Side-chain replacements in a minibinder against a DUF177 domain-containing protein

The binder covered a surface of helices, loops and short strands, bearing both hydrophobic and charged side chains, on a DUF177 domain-containing protein from a Chlamydiia bacterium. The 80-residue minibinder met this surface mainly with its second and third helices. All structures and changes in binding were computed, and none was checked by experiment.

Target sequence: MLDIIYTDRLKSGKTQEIDQELPPSFMEVEEAELKFESPIAVKGRAYLSGDHLVVDLEVHTKVKIPCAICNKMTAVPISSGKTTYTVPPEEIKSAAYKPDSLVREALLLEVPMLAECQGKCPEREILKPLLEKEEHDTCFPFSELKLEEES

Starting binder sequence: GIEEFFREAIKPYLKGKISLEELLLDLRRQGWEFRKEFDKEKDENNPPYRIFKRLKFRQEINDKFKKFKELYKEYREKLQ

This is the structural model for those sequences.
Amino acid sequence: MLDIIYTDRLKSGKTQEIDQELPPSFMEVEEAELKFESPIAVKGRAYLSGDHLVVDLEVHTKVKIPCAICNKMTAVPISSGKTTYTVPPEEIKSAAYKPDSLVREALLLEVPMLAECQGKCPEREILKPLLEKEEHDTCFPFSELKLEEES
Amino acid sequence: GIEEFFREAIKPYLKGKISLEELLLDLRRQGWEFRKEFDKEKDENNPPYRIFKRLKFRQEINDKFKKFKELYKEYREKLQ
């Protein structure tokens, strides 16, 4: 659970620093093809701009997803980059704001749909002739050019 | 196919029925279910071709997701 941001402490130009490490269970994800098994590093700051809360966040972790070629679960580092969120006063109750959803959304948005083990899967070599042929014409990227002939 | 898959998966989010977290997980889950259809094909004499088709399908899902991500980030910045 992330520390609560207390907006009454941010008046007069003050900032609240965010620097936490969260367990992977923070994500509450139970998917066969997406595993959070690494700590989540959250860094940033919160401050007021007018009556709006501004939360600058940068979030890092590692995920495991299947290799696009061999399906072996593959560790992939992910990072949100530095992202700014503006929170209107209507979402802040009793001068307190919980930033948990901002972190979860930031990470999920950055998980790639495609990864390769070892950076470049060794089994990719057997696909080389098929990949070279397809680069010439993409009219049928996953169309069964060879299935059309049926064998 | 794939474009129709994304169009239908996004509608509940646009209507406010699911959160962004739920949408993102749902897109991955449904992409995985779609991928399983490729893995069920018997490829007795052509394993490289089956792997190739699966890779191309995953690449297309990834491309559609990158486009969605760009649009979402633009929308979020507009709300600020």

The first mutant, Arg29Tyr, was predicted to recognize the target about as well as the starting design, which was retained. In helix 2, arginine had formed a salt bridge with target Glu31, whereas tyrosine only grazed it, suggesting that this charge pair was dispensable.

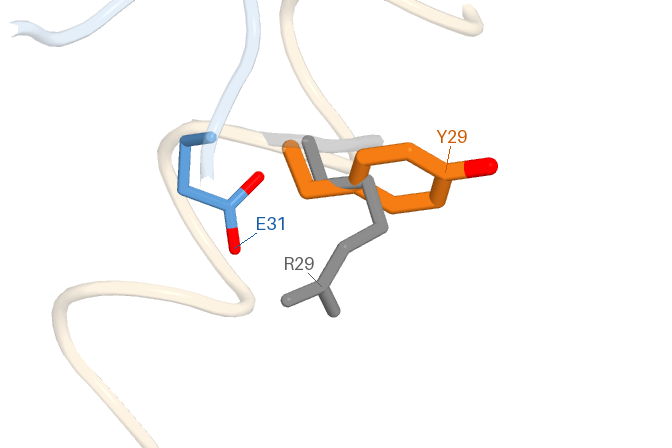
Arg29Tyr beside target Glu31, with the old side chain gray, the new one orange and the target residue blue. Each close-up shows one of several predicted models, with close polar atoms joined by dashes; only those that persist from model to model count as bonds in the text.

For Pro48Phe, predicted affinity was lower than for the starting design, and proline stayed. Both residues rested against target Ile126, but farther along helix 3, binder Gln59 and Ile61 lost contact with target Leu114 and Met113, respectively. The bulkier ring may have altered how the helix sat.

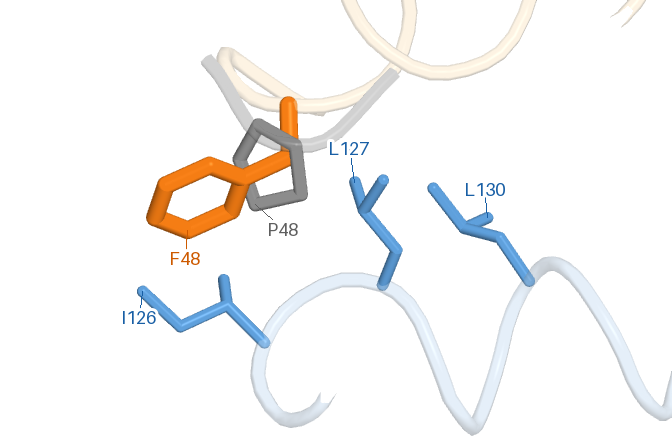
Pro48Phe with target Ile126, Leu127 and Leu130.

Lys69Asp was modelled as a far weaker binder than the starting design and was discarded. The helix 3 lysine had lain against target Leu109 and paired with target Glu110. The shorter aspartate scarcely reached the leucine and lost the salt bridge, and its negative charge probably suited the nearby glutamate poorly.

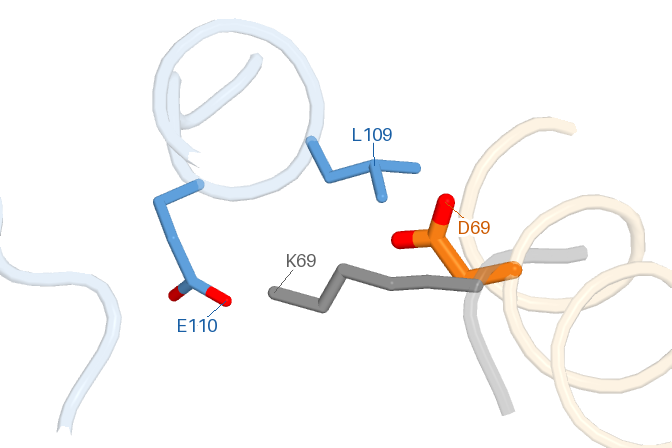
Lys69Asp with target Leu109 and Glu110.

Arg58Leu was predicted to make a far better binder and became the best design so far. In helix 3, arginine had touched target Ala68 and hydrogen-bonded to target Asn71 and the backbone of Cys67 and Ala68. Leucine instead nestled against target Ala68 and Leu114, while binder Arg35 took over bonds to Cys67 and Asn71. Binder Trp32 also exchanged a hydrogen bond to target Glu33 for contact with target Pro66. The gain plausibly came from adding hydrophobic packing while another arginine satisfied the polar groups.

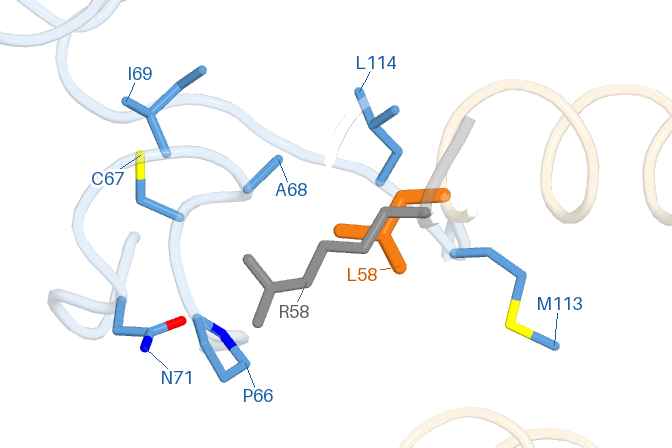
Arg58Leu with target Cys67, Ala68, Asn71 and Leu114.

Ile61Leu, made on this new background, roughly tied it in computed affinity and was not kept. Either helix 3 side chain lay against target Met113, which apparently accepted both aliphatic shapes.

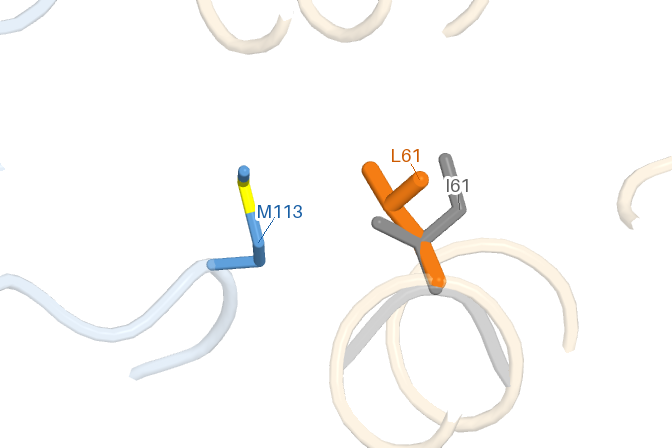
Ile61Leu with target Met113.

With Leu55Val, predicted recognition deteriorated relative to the best design so far, so leucine remained. This helix 3 leucine had only skimmed the target around Ala68, Ile69 and Leu114. Valine packed against target Ala68, and binder Arg28 gained a hydrogen bond to the backbone of target Leu108. These added contacts did not explain the decline.

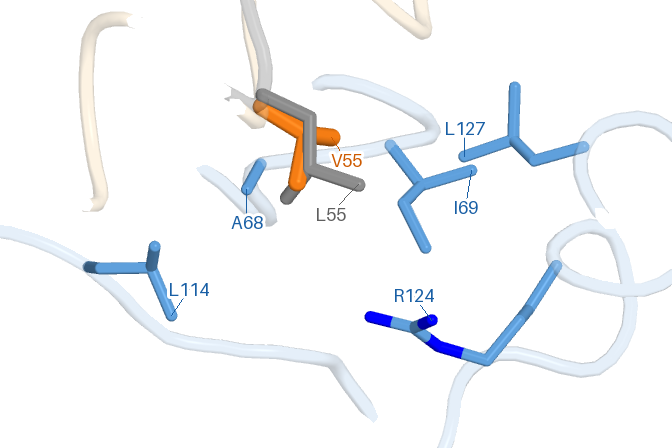
Leu55Val with target Ala68, Ile69 and Leu114.

For Glu21Gln with Arg35Gln, both in helix 2, computed affinity was far lower, and the pair was rejected. Gln21 still touched target Arg104 and Leu108 but lacked a charge to complement the arginine. Gln35 kept the hydrogen bond to target Asn71 and lost that to the backbone of target Cys67. Either replacement, or both, could have been responsible.

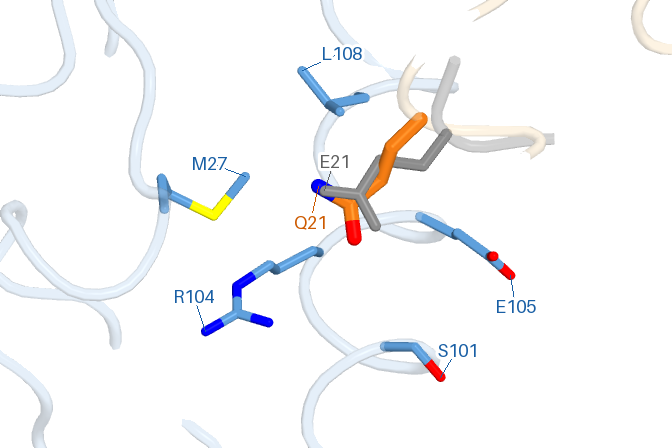
Glu21Gln with target Arg104, Glu105 and Leu108.

The mutant combining Arg29Asn and Leu55Phe was expected to bind about as well as the best design so far and was not adopted. Asn29 gave up the salt bridge to target Glu31, while Phe55 settled against target Ala68 and Ile69. The binder shifted, and its Arg54 lost a hydrogen bond to the Ala68 backbone, so gains and losses may have cancelled.

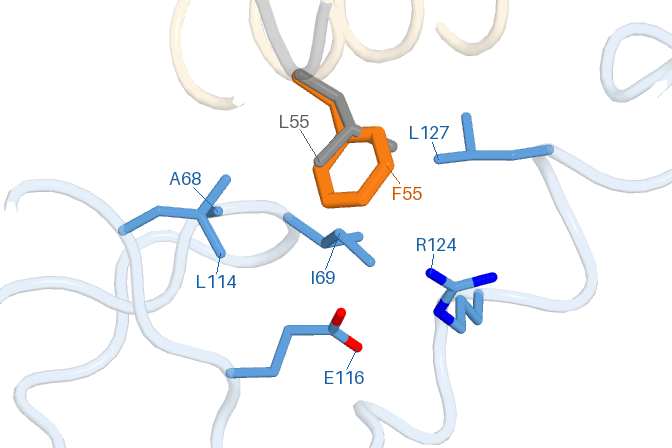
Leu55Phe with target Ala68, Ile69 and Leu127.

Glu21Asp with Lys53Ala was predicted to leave a much poorer binder and was dropped. Asp21 kept its charge and its contact with target Leu108 but no longer lay against target Arg104. In helix 3, Lys53 had touched target Leu145, whereas alanine merely brushed target Pro141. Reach may matter at position 21, although its effect was not isolated.

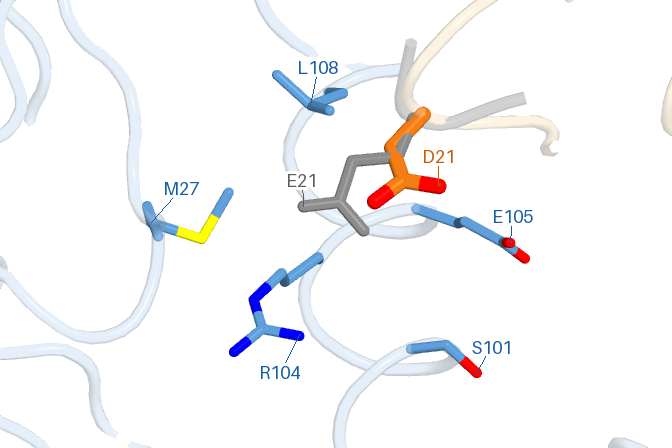
Glu21Asp with target Arg104, Glu105 and Leu108.

Phe34Leu with Gln80Lys approximately tied the best design so far in predicted affinity, and neither was carried forward. Position 34 in helix 2 made no lasting target contact with either side chain. At the binder's C terminus, lysine lost glutamine's packing and backbone hydrogen bond with target Thr84, suggesting that this peripheral contact contributed little.

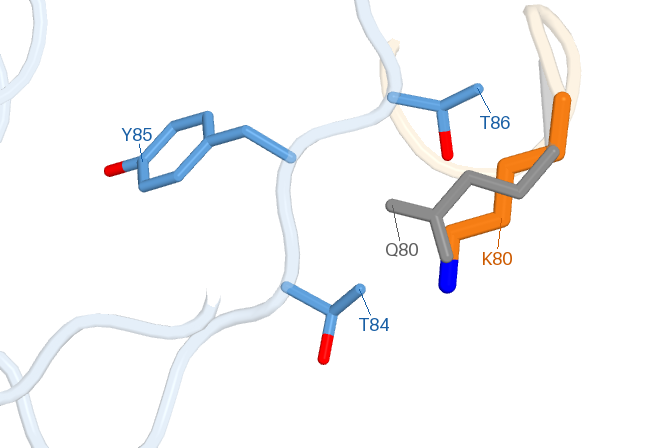
Gln80Lys with target Thr84, Tyr85 and Thr86.

When Leu25Arg and Tyr72Arg were made together, modelled recognition deteriorated sharply, and both were discarded. Leu25 in helix 2 had covered target Val29 and Leu108, and Tyr72 in helix 3 had covered target Leu109. Neither arginine found a steady partner, the binder moved, and its Arg28 lost contacts with target Pro112 and Met113. Charged groups were probably a poor match for this hydrophobic patch.

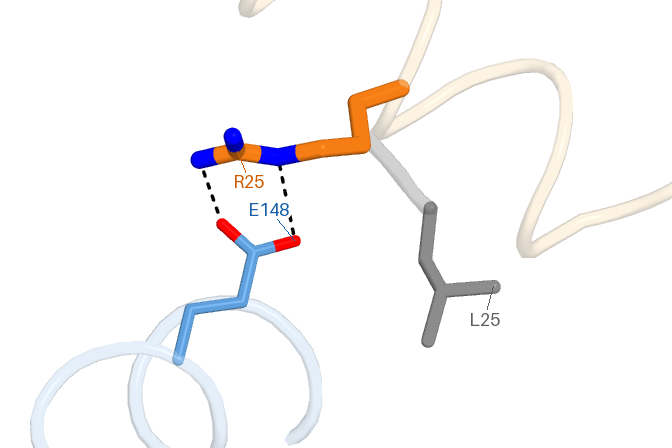
Leu25Arg with target Glu148, the old binder superimposed on the new pose.

For Leu24Tyr with Phe65Thr, predicted affinity was far below that of the best design so far, which was retained. Leu24 in helix 2 had contacted target Leu108 and Leu109, and Phe65 in helix 3 had contacted target Leu109 and Met113. The mutant could not be placed reliably on the target, so crowding by tyrosine and loss of packing with threonine remained conjectures.

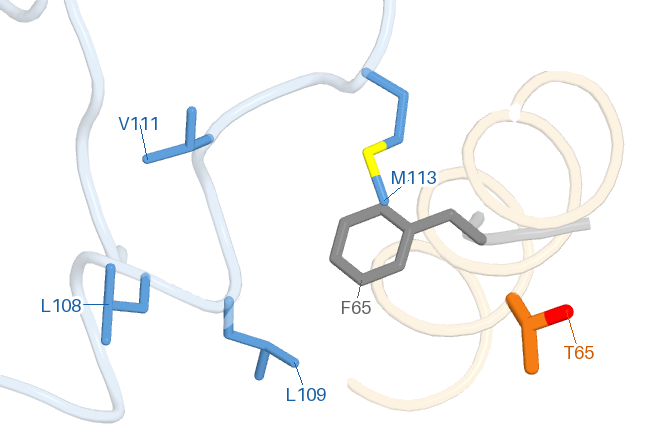
Phe65Thr, superimposed on the earlier design's pose, with target Leu108, Leu109, Val111 and Met113.

Phe52Pro was modelled as the weaker binder and was not kept. Proline preserved contacts with target Leu130, Leu131 and Glu134 but not Phe142. Binder Lys56 also lost its salt bridge to Glu134, and binder Pro48 lost contact with target Ile126. Lacking a backbone amide hydrogen, proline may have distorted this part of helix 3.

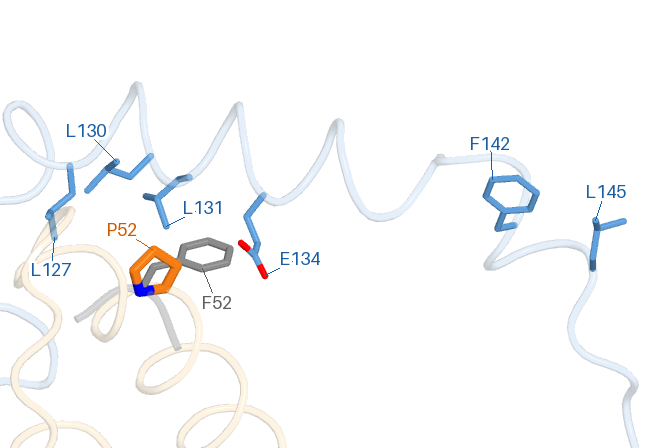
Phe52Pro with target Leu130, Leu131, Glu134 and Phe142.

Gly31Thr with Asn45Phe was predicted to give a better binder and became the best design so far. Threonine in helix 2 reached target Met113, where glycine had made no persistent contact. Loop position 45 had no steady target partner before or after. The added packing offered one explanation, but neither replacement was tested alone.

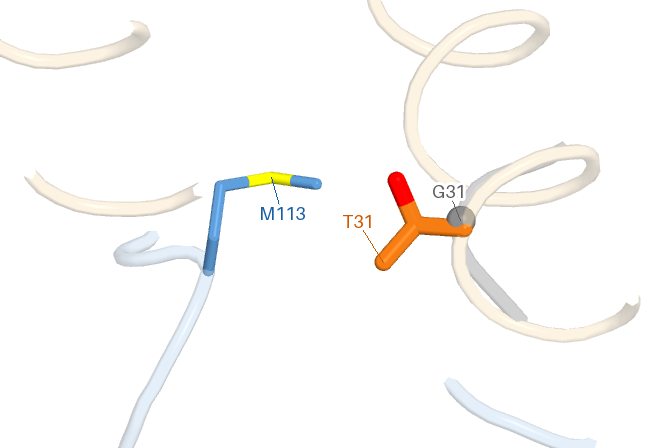
Gly31Thr with target Met113.

Asn62Gln essentially tied this new design in computed affinity and was not adopted. Both helix 3 amides hydrogen-bonded to the backbone of target Met113 and lay against it and target Leu114. The longer glutamine also reached target Pro112, without evident benefit.

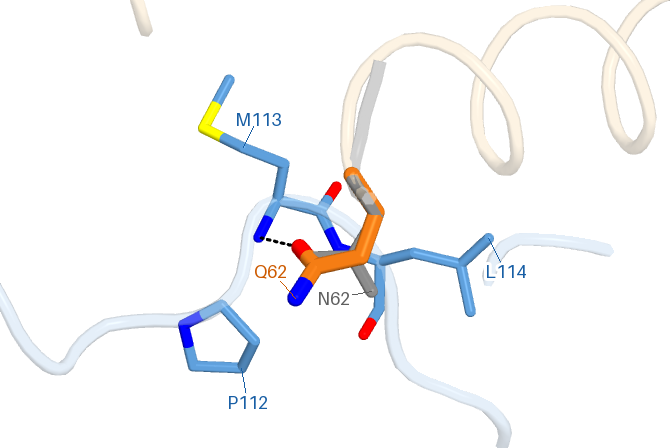
Asn62Gln with target Pro112, Met113 and Leu114.

With Pro12Lys and Phe52Tyr, predicted recognition continued largely unaltered, and the pair was left out. Position 12 in helix 1 had no steady target contact in either form. Tyr52 kept an aromatic ring against target Leu130 and Leu131 and traded packing against target Glu134 for a hydrogen bond. Binder Thr31 lost its contact with target Met113, casting some doubt on that contact's importance.

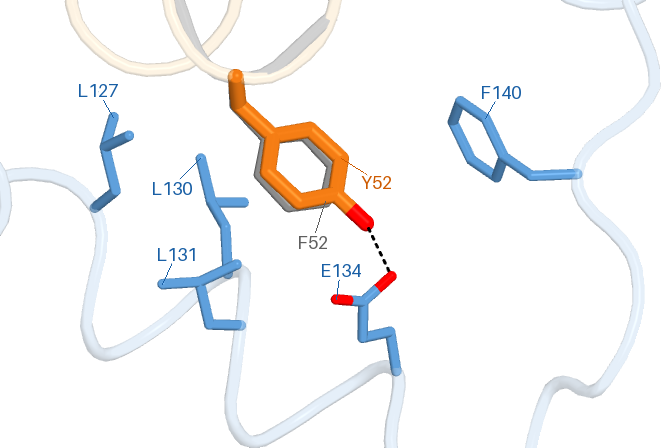
Phe52Tyr with target Leu130, Leu131 and Glu134.

The best design overall carried Gly31Thr, Asn45Phe and Arg58Leu. It was predicted to bind far better than the starting design, and its interface was modelled with confidence.

Final binder sequence: GIEEFFREAIKPYLKGKISLEELLLDLRRQTWEFRKEFDKEKDEFNPPYRIFKRLKFLQEINDKFKKFKELYKEYREKLQ

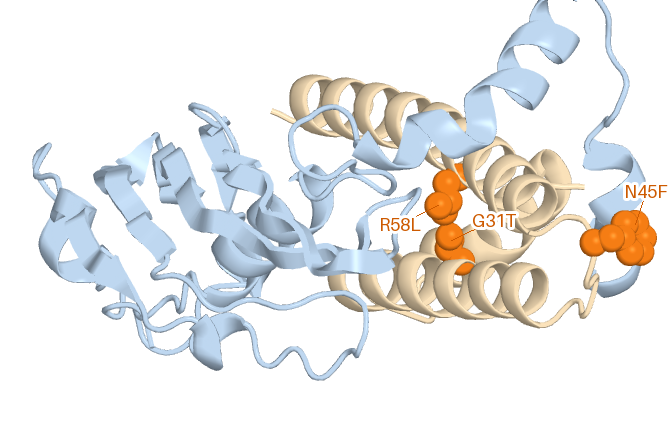
The final complex, with the target pale blue, the binder pale orange and side chains differing from the start as orange spheres.

Taken together, the predictions favored hydrophobic coverage of target Leu108, Leu109, Met113 and Leu114. The clearest gain came from leucine at binder position 58. Support for binder Leu24, Leu25, Phe65 and Tyr72 came from paired replacements, as did that for Thr31 and Phe45. An aromatic residue at binder position 52 suited target Leu130 and Leu131, with Pro48 and Leu55 retained nearby on the binder.

Around this packing, the favored designs had a long, positive side chain at binder position 69 facing target Glu110, glutamate at 21 beside target Arg104, and hydrogen bonds to the target backbone from arginines at 28, 35 and 54 and an amide at 62. Binder positions 29, 61 and 80 tolerated the replacements tried. The predictions argued against aspartate at 69, proline at 52, phenylalanine at 48, valine at 55, and paired replacements that put charged or more polar side chains over target Leu108 and Leu109.